# Shaping a minibinder for a Paraflavitalea PH domain-containing protein

The starting design is a 69-residue minibinder that lays two helices against a PH domain-containing protein from Paraflavitalea. Every structure and binding outcome described here is computed, not measured.

Target sequence, possibly a single domain: MSEQDNIFLVQQQLSAEFNIRPVSRYEEWMQELAAAINQLIQTDFNGLVNLLYRLDVSEARLKQVLTQEAGTNAGELIAGLMVERQLEKINTRNLFKAPNDIPDDEKW

Starting binder: NPSPDELTEFLAEILREKAIRQFNRAMDEYEELRRRGAPEEEIREMESIVEEYARIIARLEAMLRRRRQ

The predicted pose of the binder on its target:
């Protein structure tokens, strides 16, 4: 799959988690995701924590990124980490799939 | 791996500290805009940002207080 296809899959997955609409421009989608996360910080913090746990976002990465004096708001930083983690999962699955790995029922 | 409870306290602490720094930064900008007589709409926009960080701080502090009871 192309890198653009992987990004589209991540957009679909995270958009479903936050009940937001995937938009044509990645930058606009990222701002919507960040806004949804900032809203969760205020309205459903436990829901945000459970989601980060389910998505397996690294605690060490959260600490590293959120403690920096970059001026970027928390929603944007967390959104970036969620996207990063989802892309890592897709790339890991692709690396473990052998090329021409015919489904087992076809190998019979 | 941390439990959801451990992640909750960790994240609330880090986000609170970050929100305080962003609140202070936004407050400094608000005061600068007022000092130089910036357009009213810019001042109101910055005031709204300051208030948003104040709400975030208050909620995170309340959450941390409850978990430490």
């Amino acid at each position: 799959m192309s890198e653009q296809d992987n990004i589209f899959l991540v957009q679909q997955q995270l958009s479903a988690e936050f009940n937001i609409r995937p938009v044509s421009r990645y930058e606009e989608w990222m701002q919507e995701l960040a806004a949804a996360i900032n809203q969760l910080i205020q309205t459903d913090f436990n829901g945000l924590v459970n989601l980060l746990y389910r998505l397996d976002v690294s605690e060490a990465r959260l600490k590293q990124v959120l403690t920096q004096e970059a001026g970027t708001n928390a929603g944007e930083l967390i959104a970036g980490l969620m996207v990063e983690r989802q892309l890592e999962k897709i790339n890991t699955r692709n690396l473990f799939k052998a090329p021409n790995d015919i489904p087992d029922d076809e190998k019979w | 791996n941390p439990s959801p409870d451990e992640l909750t306290e960790f994240l609330a602490e880090i986000l609170r500290e970050k929100a305080i720094r962003q609140f202070n930064r936004a407050m400094d900008e608000y005061e600068e805009l007022r000092r130089r007589g910036a357009p009213e709409e810019e001042i109101r926009e910055m005031e709204s940002i300051v208030e948003e960080y104040a709400r975030i701080i208050a909620r995170l502090e309340a959450m941390l207080r409850r978990r430490r009871q």

The binder's first helix runs along target residues F45, V49, Y53, K63 and L66 to the loop around T72. Its second helix rests on target Q42 and F45. Each trial makes replacements in the binder, working from the best design so far.

## L7I/L60A

Binder L7 rests on target V49 and Y53, and binder L60 on target F45. How does L7I/L60A affect binding?

Predicted binding falls sharply, with no reliable pose, and the pair is dropped. Reshaping one leucine and shortening the other probably costs hydrophobic contact, though their effects cannot be separated.

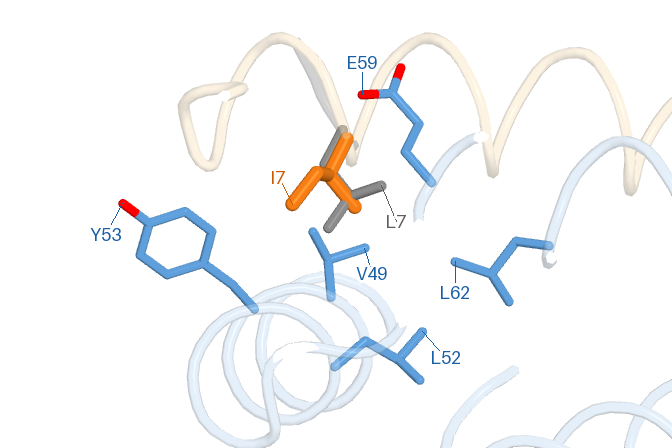
L7I near target V49 and Y53, with the old side chain gray, the new one orange and target residues blue. Throughout, dashed lines are the polar contacts of just the one model drawn; the description keeps to bonds found in a majority of the models.

## L15T/R25T

Binder L15 sits against target I41, F45 and L66, while binder R25 grazes target E69 and G71. Would L15T/R25T help or hurt?

It is predicted to hurt and is not kept. The pose becomes uncertain, but small, polar threonine seems a poor match for the hydrophobic surroundings of position 15.

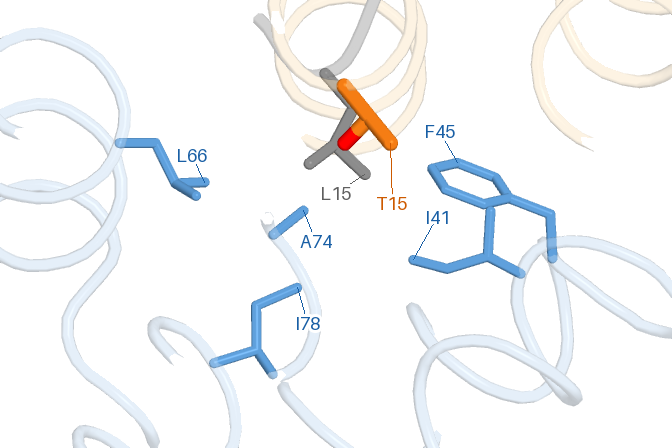
L15T among target I41, F45 and L66.

## F10M

Binder F10 lies against target E59 and K63. Where does F10M stand relative to the best design so far?

About level in predicted binding, so F10 stays. Methionine keeps target E59 but loses K63, and binder K18 slips off target L66. An aromatic ring appears dispensable here.

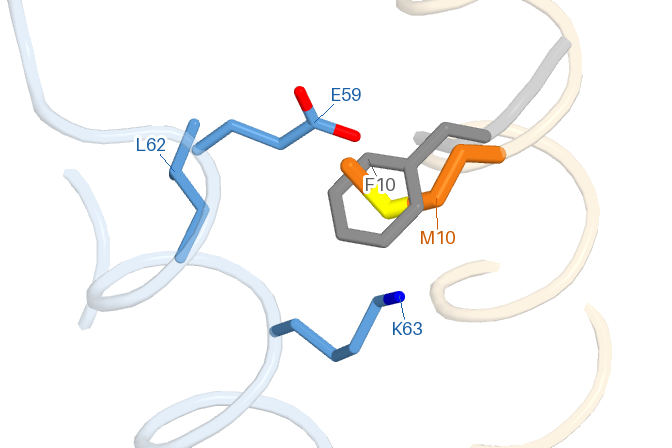
F10M beside target E59, L62 and K63.

## E52D

Binder E52, on the second helix, only brushes target Q42. Does E52D outperform the best design so far?

No, modelled binding is weaker, and E52 stays. No dependable pose emerges. Aspartate keeps the charge with less reach, but so faint a contact does not readily explain the loss.

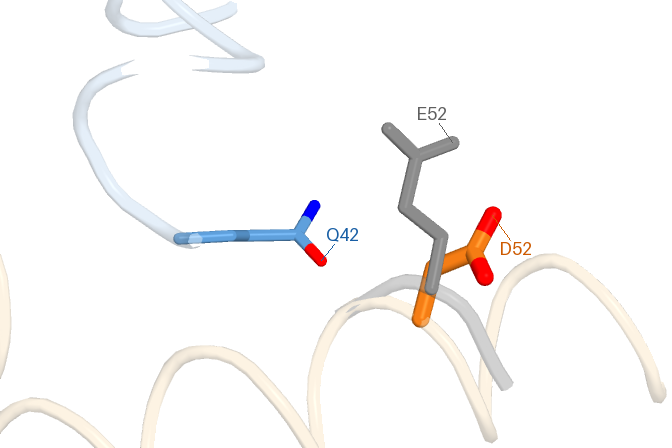
E52D beside target Q42.

## P2S/L11R/R25Q

Binder P2 contacts target E59, binder L11 meets target F45, and binder R25 skims target E69 and G71. What does P2S/L11R/R25Q do to binding?

Computed binding drops steeply, the placement is unclear, and all three are discarded. Forcing charged arginine against a hydrophobic surface is a plausible cause, although the other replacements may contribute.

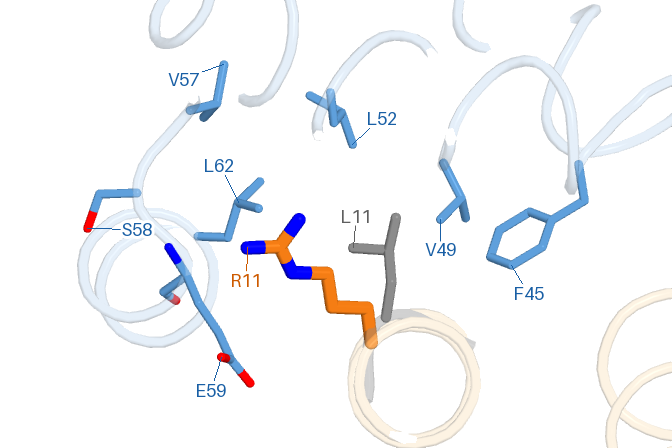
L11R, laid onto the earlier design's pose, near target F45, V49, L52 and L62.

## F10D/R21P

Binder F10 leans on target E59 and K63, and binder R21 lightly touches target L66 and T67. Would F10D/R21P help or hurt?

It hurts badly in the prediction, which finds no convincing pose, and is rejected. Aspartate may repel target E59, while proline may disrupt the first helix.

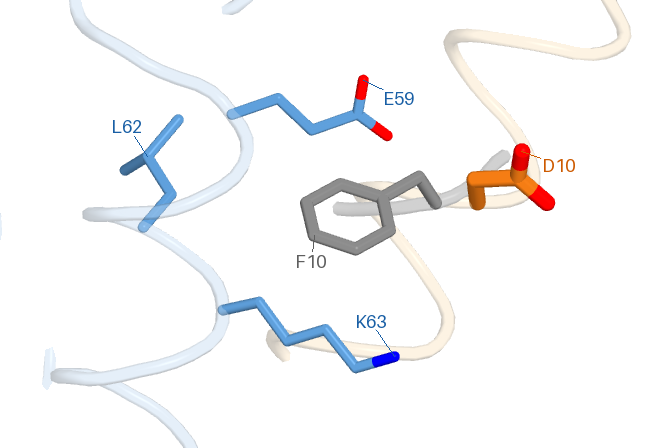
F10D, laid onto the earlier design's pose, near target E59, L62 and K63.

## L7R

Binder L7 covers target V49 and Y53. Where does L7R stand against the best design so far?

Behind it in predicted binding, so leucine remains. The binder cannot be placed with confidence, perhaps because arginine's charge is costly to bury on this largely nonpolar patch.

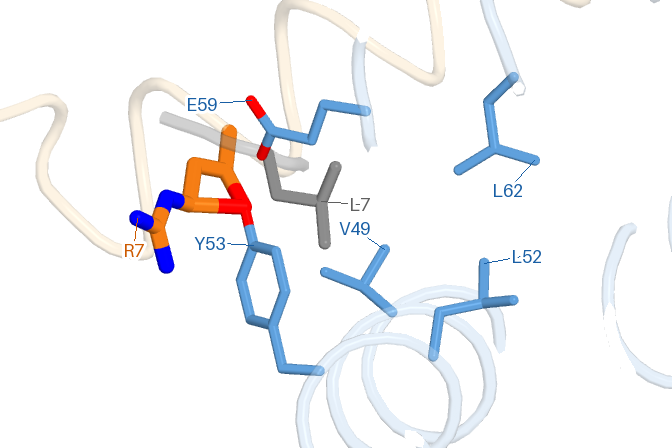
L7R near target V49, Y53 and E59.

## N1H/L7F

Binder N1 has no lasting target contact, while binder L7 touches target V49 and Y53. Does N1H/L7F outperform the best design so far?

Yes, predicted binding improves, and both are carried forward. Binder F7 keeps those contacts and adds target L52 and L62, while binder H1 merely brushes target Y53. The backbone of binder P2 also gains a hydrogen bond to that tyrosine. The larger ring probably fills the hydrophobic patch better, though this trial does not isolate it.

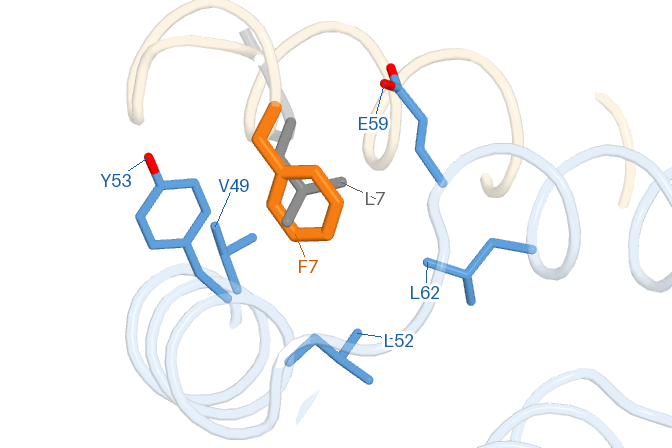
L7F among target V49, L52, Y53 and L62.

## F7V

Binder F7 now spans target V49, L52, Y53 and L62. What is the impact of F7V?

Modelled binding weakens greatly, leaving no trustworthy pose, and F7 stays. Hydrophobicity alone seems insufficient: valine is probably too short for this patch, and its branching suits helices less well.

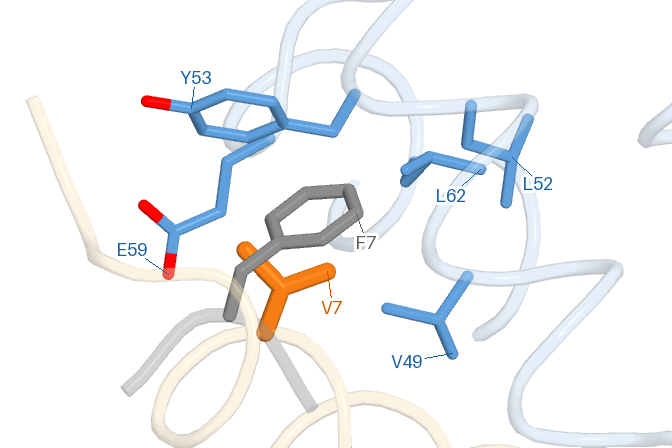
F7V among target V49, L52, Y53 and L62.

## H1N/R25H

Binder H1 grazes target Y53, and binder R25 now rests on target A70. Would H1N/R25H help or hurt?

Neither, really, in the prediction, so the pair is not adopted. Neither new residue holds a steady target contact. Restoring N1 at no apparent cost suggests that F7 supplies the earlier gain.

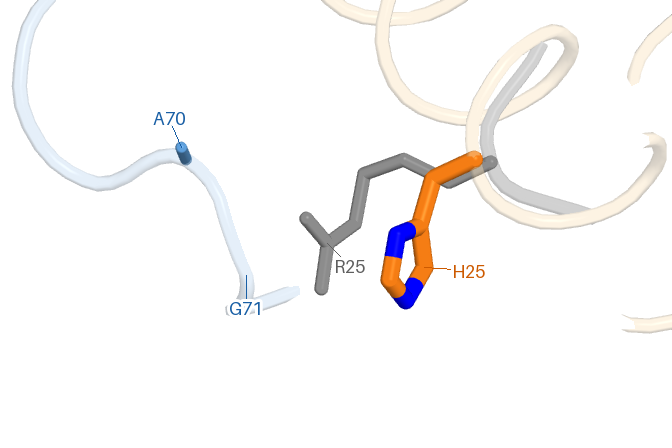
R25H near target A70 and G71.

## K18H

Binder K18 contacts target L66, N73, A74 and L77 and hydrogen-bonds to the target backbone at E69 and T72. Where does K18H stand against the best design so far?

Ahead in computed binding, and it is kept. Histidine retains target L66, N73, A74 and the T72 bond, giving up the others, while binder P2 regains target E59. The contacts alone do not explain the gain; a less flexible side chain may be cheaper to hold against this loop.

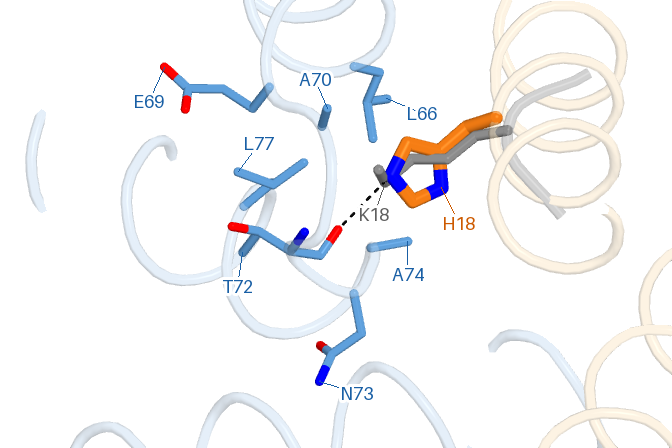
K18H beside target L66, T72, N73 and A74.

## T8V/I14V

Binder T8 touches target V49, and binder I14 meets target L62, K63 and L66. Does T8V/I14V outperform the best design so far?

No, it is predicted to bind less well and is set aside. Binder V8 keeps target V49, binder V14 loses target L62, and binder H1 gains a hydrogen bond to target D56. Which valine is responsible is unclear.

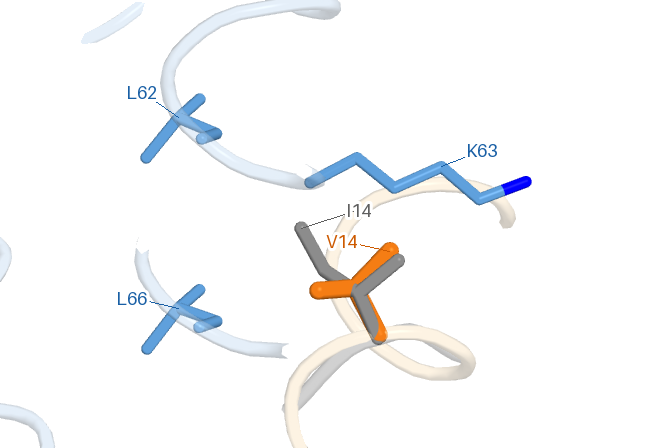
I14V beside target L62, K63 and L66.

## P4L/I14V

Binder P4, at the start of the first helix, lies on target Y53, and binder I14 contacts target L62, K63 and L66. How does P4L/I14V affect binding?

Predicted binding strengthens, and both are retained. Binder L4 still meets target Y53, perhaps covering its ring better, and binder V14 again loses target L62. Since I14V appears in both a loss and a gain, its partners probably make the difference.

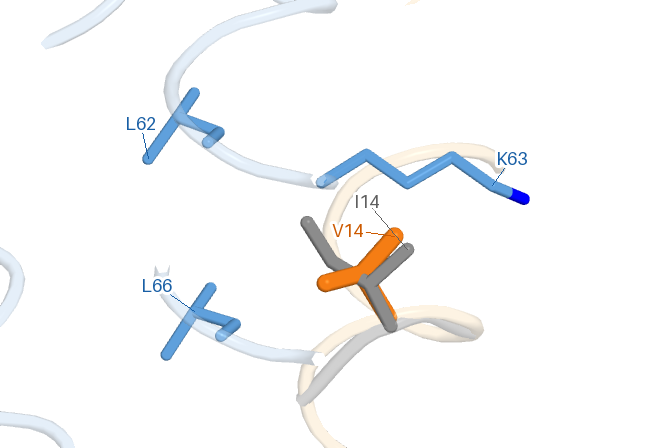
I14V with target L62, K63 and L66.

## S3R/L11N

Binder S3 skims target Y53, while binder L11 nestles among target F45, V49, L52 and L62. Would S3R/L11N help or hurt?

It is expected to hurt severely and is dropped. No clear pose emerges. Like arginine earlier, asparagine at position 11 probably strands a polar group among hydrophobic neighbours, though neither is tested alone.

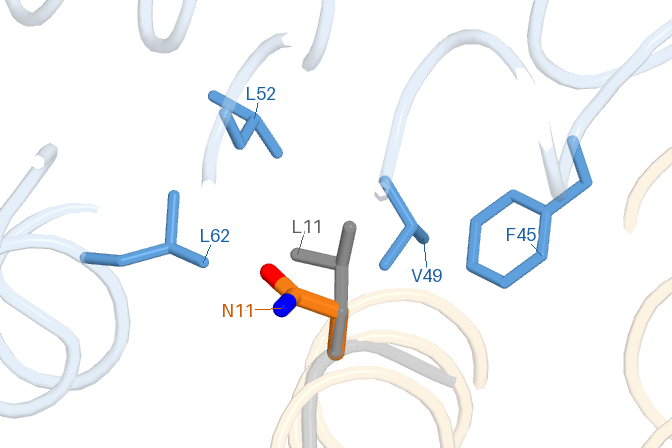
L11N among target F45, V49, L52 and L62.

## R21A/A26N/R59M

Binder R21 touches target T67 and hydrogen-bonds to the backbone of target L66. Binder A26 has no steady contact, and binder R59 bonds to the backbone of target Q42. Where does R21A/A26N/R59M stand against the best design so far?

Ahead in modelled binding, so all three are carried forward. Binder A21 just reaches target A70, and binder N26 stays clear. Binder M59 settles on target I41 as binder L15 leaves it, and binder R25 loses target A70. Nonpolar contact may outweigh the lost hydrogen bonds, but no single replacement can be credited.

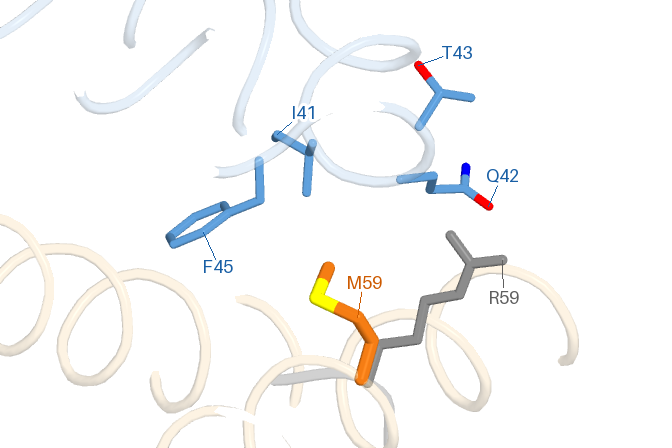
R59M near target I41, Q42 and F45.

## F7D/M59A

Binder F7 contacts target V49, L52, Y53, E59 and L62, and binder M59 rests on target I41. Does F7D/M59A outperform the best design so far?

No, predicted binding is far weaker, and the pair is rejected. Binder D7 keeps only target E59, a like charge, and binder A59 touches target Q42 instead of I41. Binder P2 loses its hold too. Repulsion and lost hydrophobic contact probably outweigh gains such as a hydrogen bond from binder R55 to target Q42.

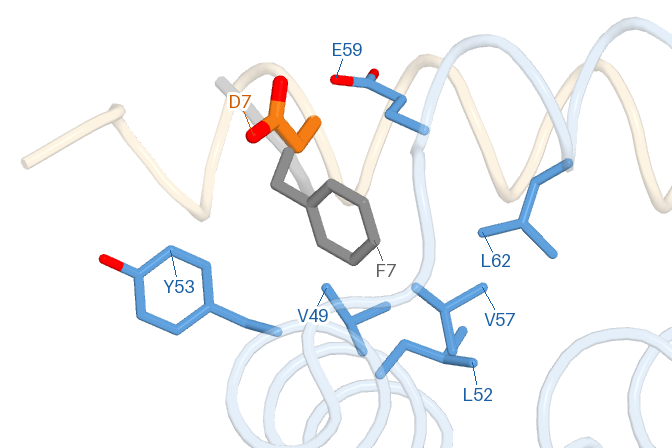
F7D near target V49, Y53, E59 and L62.

## L4A/L60S

Binder L4 covers target Y53, and binder L60 sits against target F45. What does L4A/L60S do to binding?

Computed binding falls a long way, so both leucines stay. Binder A4 only grazes target V49 and Y53, and binder S60 makes no stable contact. Farther off, binder Q22 loses its hydrogen bonds to the target backbone at A70 and T72. Reduced cover over both target aromatic rings is the likely cause.

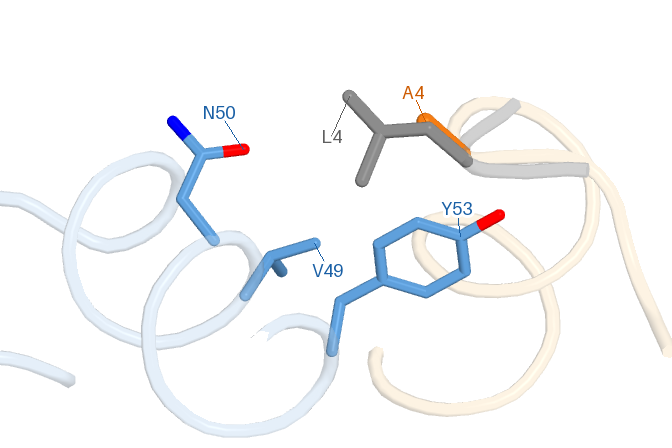
L4A near target V49, N50 and Y53.

## The resulting design

The best design overall carries N1H/P4L/L7F/I14V/K18H/R21A/A26N/R59M. It is predicted to bind far better than the start, with a confidently modelled interface.

Final binder: HPSLDEFTEFLAEVLREHAIAQFNRNMDEYEELRRRGAPEEEIREMESIVEEYARIIAMLEAMLRRRRQ

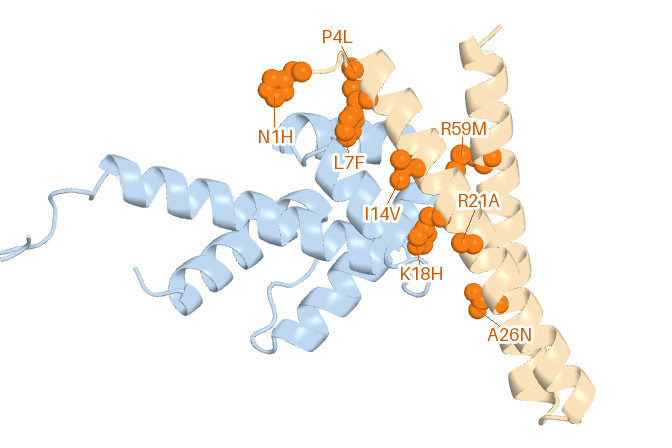
The final complex, with the target pale blue, the binder pale orange and side chains that differ from the start as orange spheres.

## What does this target want from a binder?

The predictions favor a hydrophobic face on the first helix. At its centre, a large aromatic at binder position 7 and leucine at 11 together cover target F45, V49, L52, Y53 and L62. Binder L4 and L15 extend that face, and position 10 accepts phenylalanine or methionine.

At the target loop around T72, they favor histidine over lysine at binder position 18, with binder Q22 adding hydrogen bonds to the target backbone. On the second helix, nonpolar binder M59, L60 and M63 cover target I41 and F45, and glutamate is preferred to aspartate at binder position 52, beside target Q42.

They disfavor small or charged side chains at binder position 7. Judging only from combined replacements, they also argue against polar residues at binder positions 11 and 15, aspartate at 10, small residues at 60 and proline in the middle of the first helix.